The target was the HTH-type transcriptional regulator ywnA.

Target sequence: MDTKFAQAIHALVYISETTEIASSQALAKSVGTNPSHIRKITSMLKQAALIESSQGKAGFTLVKPKESITLAEIYQAVHPDKYLFNLHQTPHPQCPIGKRISLVLKPTFDQFKQDLANSLGTKTLSQLIDDLYYSTNNSTL

Starting minibinder sequence: MSYAAKLSADQRRVLYEAGRYIIARKGKRATADDVHEEVRYLARRDKVGGFDPVVFRRAIDEFLAAQ

The predicted pose of the binder on its target:
């Protein structure tokens, strides 16, 4: 199980809310990962047009308002191939079940992918940030 | 108990400076996000760090509620 989705969310929350300069170094420290990995994450987020950096300006900023960034966009940014529920590519050609199983599984897997996309599309970065500030589960240590 | 009391003196100064500026510009339309963004600017300008994000945000809420 990779953690890129959670790390991308963490990075975006940090970029959106920190009072510090949101540099790659600061992000790696906050997320608790190595600089190389955080650069992969920020590169994916830049390619998805969720964050930007400027020449001569330290740190990242959001490209669009936190209310406009869905969890679906974040998920897609770090999983660009969208093969969450992959069919096995080469079923045994001589097996009658193997010949037909893809026809059975594909619509089911397509529905799961759509349900995930719909669910992720109902929650925004802004809503997660509100939970950070106001959730009763979040200790103010 | 006040969330502002949990901030350092420098953190409170930055929060109140930001809050007063936003209130002067937006009055009753001021939001916590407006104040937060101004605090980001002032904190970076004055090199004031160490904000606990929950304490900080709730102190902003208290400030706005008192206006």
């Amino acid at each position: 199980m990779d953690t890129k989705f959670a790390q991308a969310i963490h990075a975006l929350v940090y970029i959106s809310e920190t009072t510090e300069i949101a540099s790659s170094q600061a992000l790696a420290k906050s997320v608790g990962t190595n600089p190389s990995h955080i650069r992969k994450i920020t590169s994916m987020l830049k390619q998805a047009a969720l964050i930007e950096s400027s020449q001569g300006k330290a740190g990242f900023t959001l490209v669009k308002p936190k209310e406009s960034i869905t969890l679906a966009e974040i998920y897609q940014a770090v999983h660009p191939d969208k093969y969450l529920f992959n069919l096995h590519q080469t079923p045994h050609p001589q097996c009658p079940i193997g010949k037909r199983i893809s026809l059975v599984l594909k619509p089911t897997f397509d529905q799961f992918k759509q349900d995930l996309a719909n669910s992720l599309g109902t929650k925004t970065l802004s809503q997660l940030i509100d939970d950070l500030y106001y959730s009763t589960n979040n200790s103010t240590l | 108990m006040s969330y502002a009391a949990k901030l350092s003196a420098d953190q409170r100064r930055v929060l109140y400076e930001a809050g007063r500026y936003i209130i002067a510009r937006k009055g009753k339309r001021a939001t916590a996000d407006d104040v937060h963004e101004e605090v980001r600017y002032l904190a970076r300008r004055d090199k004031v760090g160490g904000f606990d994000p929950v304490v900080f945000r709730r102190a902003i809420d208290e400030f706005l509620a008192a206006q």

Nothing was measured in a laboratory: the structures and the effects of all changes were predicted by computer.

The first candidate carried H36F/E37R in helix 2 of the binder, and its predicted affinity was far lower than that of the start. H36 had rested against target E17 and hydrogen-bonded to its backbone, while E37 had only grazed target S16. Phenylalanine cannot make that hydrogen bond, a plausible cost, but the candidate could not be placed reliably on the target and neither swap was tested alone. The starting design was kept.

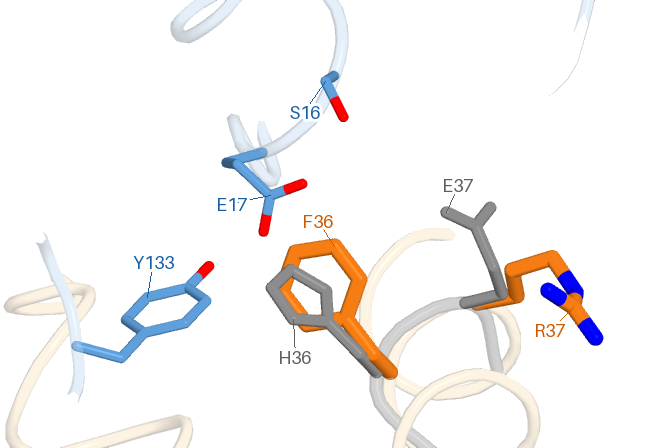
H36F/E37R is shown near target S16, E17 and Y133, with old side chains in gray, new ones in orange and target residues in blue. Here and below, any dashes link polar atoms that lie close in one sampled model; the text goes by what most predictions agree on, which may be fewer bonds.

With D33S, also in helix 2, the modelled interaction got weaker. The aspartate had formed a salt bridge with target K66, despite lying near the like charge of target E67. Serine, short and neutral, hardly reached K66, and binder R44 also lost its hydrogen bond to the backbone of target T19. The salt bridge apparently outweighed any repulsion, and D33 stayed.

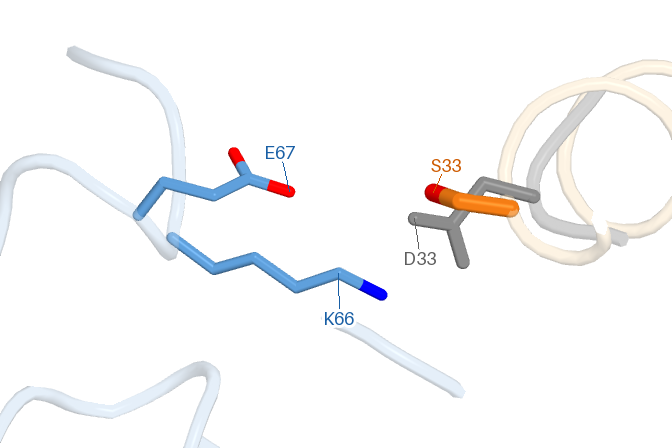
D33S is shown with target K66 and E67.

R40V, further along the same helix, was expected to reduce affinity. Arginine had lain against target T19 while donating hydrogen bonds to the backbone of target I15 and S16. Valine preserved the contact with T19 but has no side-chain donor, which suggested that packing alone was not enough here. The swap was dropped.

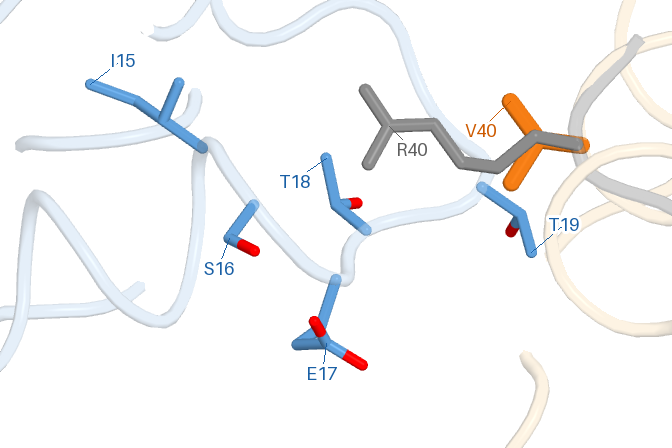
R40V is shown beside target residues I15 through T19.

Pairing swaps in helices 2 and 3, R40M/R57M gave a much lower predicted affinity than the start. Binder R57 had made a salt bridge with target E17, leaned on target Y133 and hydrogen-bonded to target Y134. Methionine keeps much of arginine's length but lacks its charge and donors, so polar contacts were probably forfeited at both positions. No dependable model of the complex emerged to confirm this, and both arginines were retained.

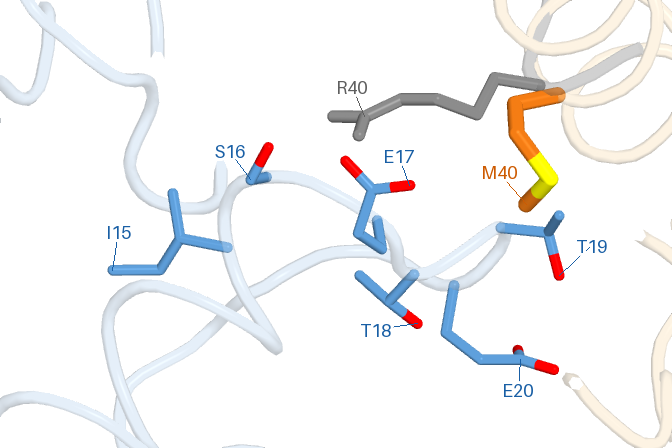
R40M is shown near target I15 through E20, with the variant laid onto the earlier design's pose.

R44H, in helix 2, weakened the modelled interaction. The long arginine had reached a target loop and hydrogen-bonded to the backbone of T19 and E20. Histidine, presumably too short to do the same, merely brushed target I21, and binder R40 lost its bond to the backbone of target I15 as well. The start remained the best design so far.

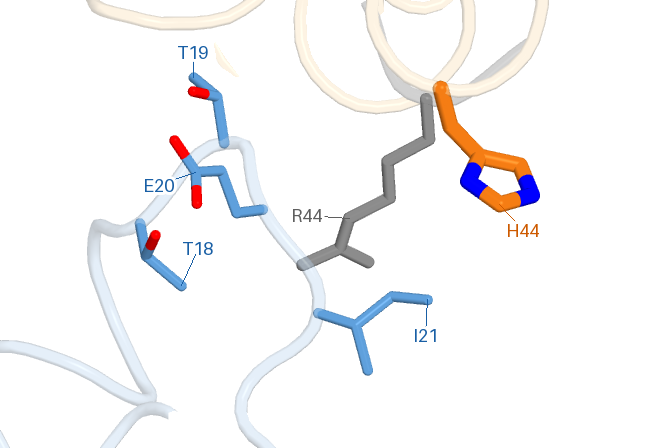
R44H is shown beside target T18, T19, E20 and I21.

For D33W, predicted affinity was far lower, and the binder's placement became uncertain. Like serine, tryptophan removed the charge that had paired with target K66. Its large ring may also have been hard to fit beside target K66 and E67, which would account for the heavier penalty. It was not adopted.

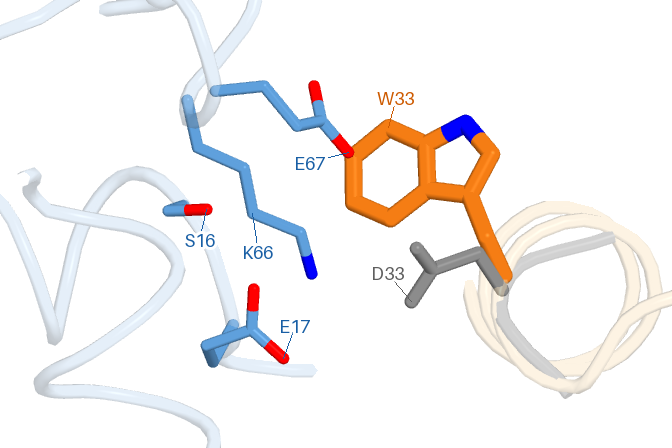
D33W is overlaid on the earlier design's pose, with target S16, E17, K66 and E67.

The candidate R40M/R58T was expected to reduce affinity sharply. In helix 3, R58 had hydrogen-bonded to the backbone of target Y133, so the two swaps put backbone bonds at risk on two separate stretches of the target. With no trustworthy bound arrangement, the loss could not be divided between them, although R40V had already shown position 40 to be sensitive. Neither swap was kept.

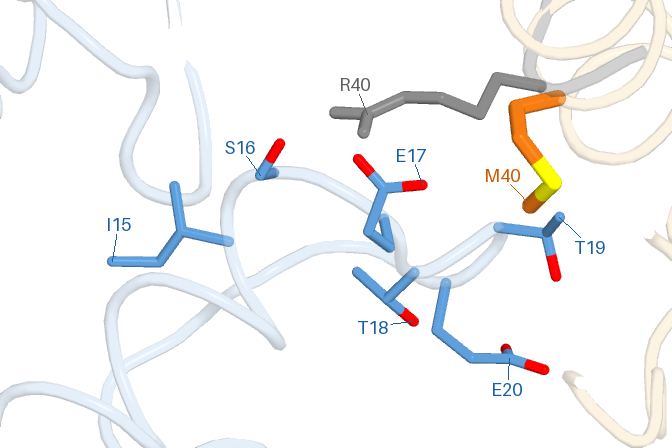
R40M from this candidate is overlaid on the earlier design's pose, beside target I15 through E20.

When V54N/D61Y was introduced into helix 3, the modelled interaction got much weaker. V54 had made only glancing contact with target L132, Y133 and N138, whereas D61 had both packed against and hydrogen-bonded to target Y134. Replacing that small acid with a bulky ring seemed the likelier cause, but the swaps were not separated and the complex was too uncertain to interpret. The start again stood.

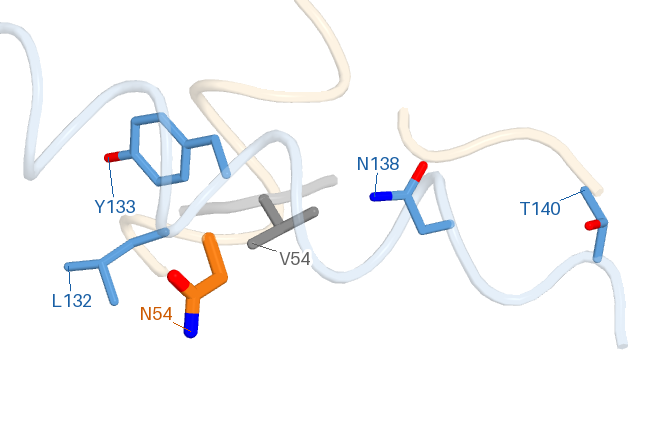
V54N is shown with target L132, Y133, N138 and T140.

With P53L, in helix 3, predicted affinity was higher. Proline had scarcely reached target Y133, while leucine extended far enough to pack against target E17. Although glutamate ends in a charge, its methylene groups offer a nonpolar surface, and covering it may have supplied the gain. This candidate became the best design so far.

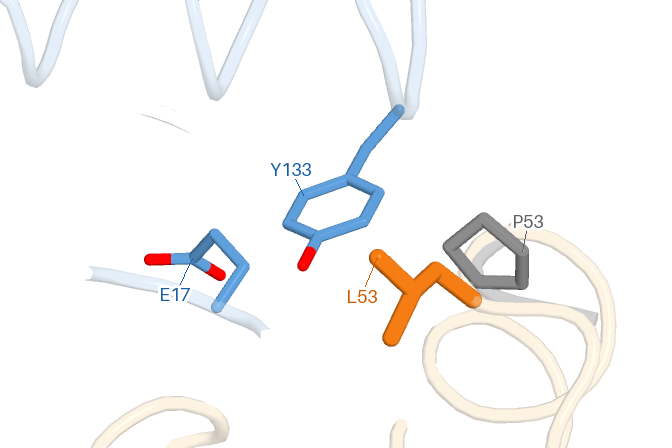
P53L is shown with target E17 and Y133.

Added to that design, R57L made the modelled interaction far weaker and left the binder without a well-defined position on the target. Leucine could offer neither the salt bridge to target E17 nor the hydrogen bond to target Y134, and it had less reach toward target Y133. The side chain that had helped one helical turn away thus seemed ill suited to this partly polar site, and R57 stayed.

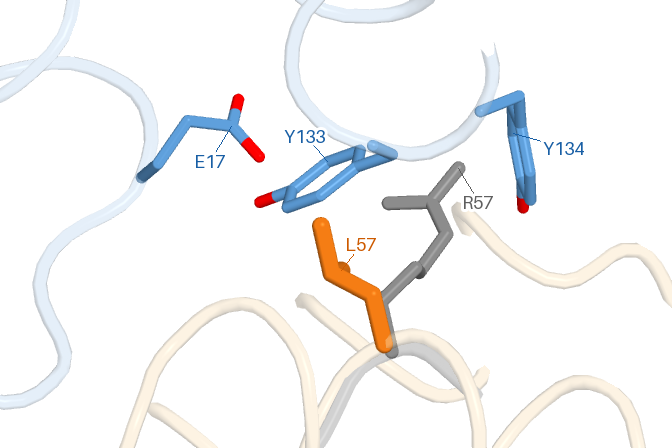
R57L is laid onto the earlier design's pose, with target E17, Y133 and Y134.

H36R/R40H exchanged two residue types in helix 2, and predicted affinity was far lower than with P53L alone. R36 still lay against target E17, but its backbone hydrogen bond moved to target S16 and its positive charge came near target K66. H40 stayed against target T19 and bonded to that residue's backbone instead of the backbone of S16. Elsewhere, binder D33 came close to the like charge of target E17, and binder R44 lost its bond to the backbone of target E20. Repulsion and displaced hydrogen bonds may both have contributed, and the pair was discarded.

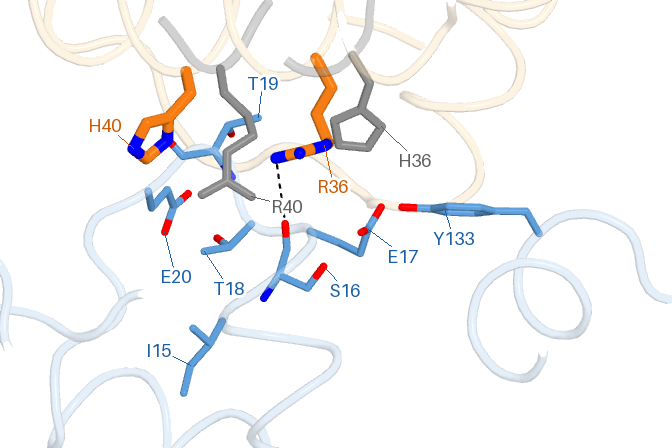
H36R/R40H is shown with target I15 through E20 and Y133.

E37L/R58H, spanning helices 2 and 3, was expected to enhance affinity. The contacts did not explain why. Position 37 had no consistent contact with the target before or after, and H58 did what R58 had done in the best design so far, bonding to the backbone of target Y133 and resting on target Y134. Neither swap could be credited alone, and both were carried forward with P53L.

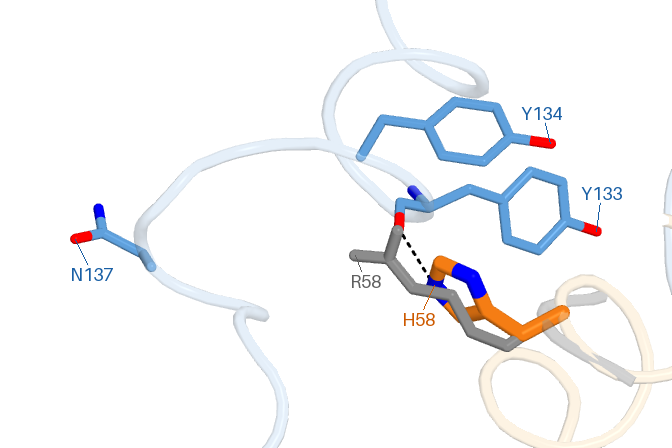
R58H is shown with target Y133, Y134 and N137.

On this background, R57K gave a much lower predicted affinity. Lysine kept the positive charge and the packing against target Y133, but lost the hydrogen bond to target Y134. It no longer sat near the like charge of target K66, yet that did not compensate. Charge alone therefore seemed insufficient, perhaps because arginine's broad, flat tip could engage both tyrosines. Arginine was retained.

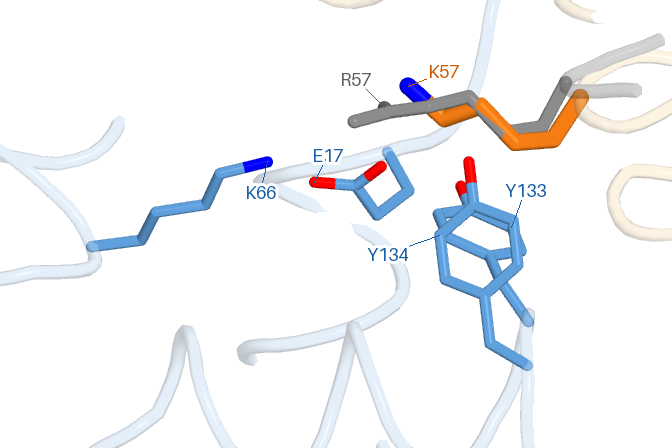
R57K is shown with target E17, K66, Y133 and Y134.

After H58Y, the modelled interaction got weaker. Tyrosine preserved the bond to the backbone of target Y133 and the contact with target Y134, and added packing against Y133 and target L141. These contacts offered no clear reason for the decline, but they showed that touching more of the target need not improve a prediction. H58 was kept.

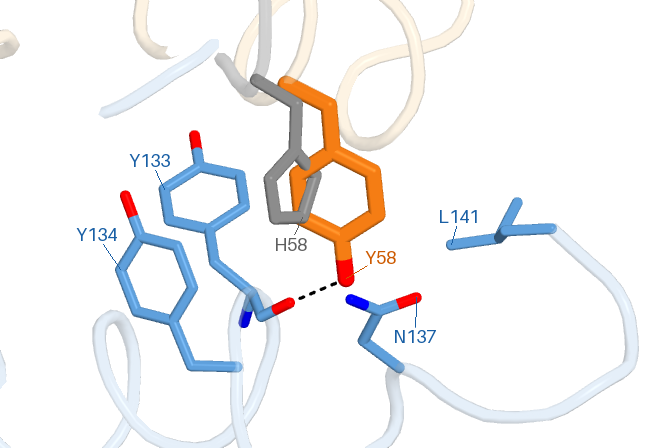
H58Y is shown with target Y133, Y134, N137 and L141.

F51R, in the loop between binder helices 2 and 3, was expected to reduce affinity greatly. Phenylalanine had packed against target T19, whereas arginine formed a salt bridge with target E20. The backbone of binder G50 lost its hydrogen bond to E20 and binder F56 lost its packing against T19, although binder R40 regained its bond to the backbone of target I15. The new ion pair was probably a poor trade for a closely seated loop, and F51 stayed.

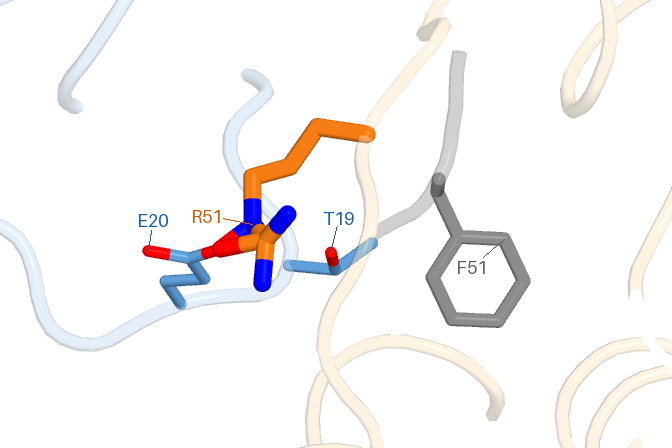
F51R is shown with target T19 and E20.

With F56L, in helix 3, the modelled interaction got stronger. The phenylalanine ring had packed against target T19, which the smaller leucine only skimmed. Meanwhile, binder R57 traded its hydrogen bond to target Y134 for packing against that residue, so loss of this bond alone was unlikely to explain the R57K result. Leucine may have let the helix settle differently, though the contacts did not establish a cause. The swap was kept.

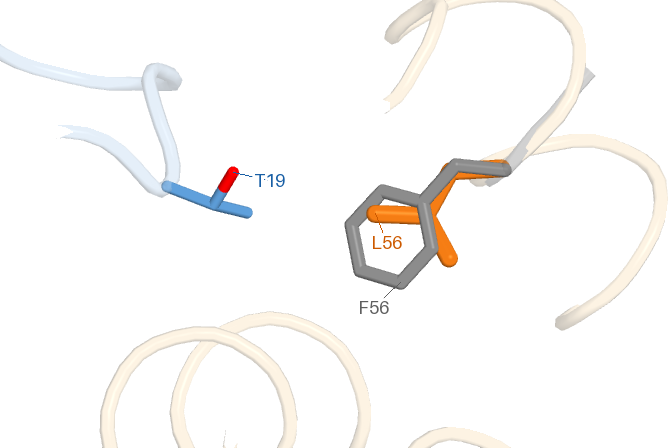
F56L is shown with target T19.

The best design overall carried E37L/P53L/F56L/R58H. Its interface was modelled with confidence, and its predicted affinity was far higher than that of the start.

Final sequence: MSYAAKLSADQRRVLYEAGRYIIARKGKRATADDVHLEVRYLARRDKVGGFDLVVLRHAIDEFLAAQ

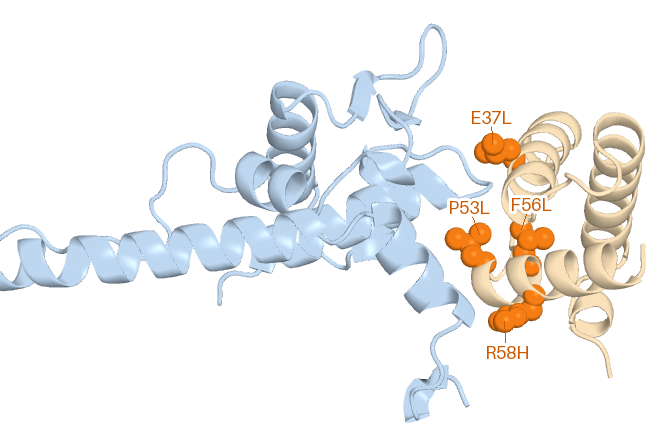
The whole final complex is shown with the target in pale blue, the binder in pale orange and the side chains that differ from the start as orange spheres.

Taken together, the predictions favored a binder that hydrogen-bonded to the target backbone from S16 to E20, packed around target E17 and T19, and engaged target Y133 and Y134. On binder helix 2, this meant an acid at 33 to pair with target K66, histidine at 36 to bond to the backbone of target E17, and long arginine donors at 40 and 44. In the binder loop, it meant phenylalanine at 51 against target T19, with the G50 backbone bonded to target E20. On helix 3, the predictions favored leucine at 53 against target E17 and T18, arginine at 57 to span E17 and both tyrosines, and histidine at 58 and aspartate at 61 beside Y134. Leucine was also preferred at 56, while the evidence for H36, L37 and D61 came only from paired swaps. The predictions disfavored removing the charge at 33, shortening the arginines at 40, 44 or 57 (even to lysine at 57), placing tyrosine at 58, and giving up the nonpolar contact at 51 for a salt bridge.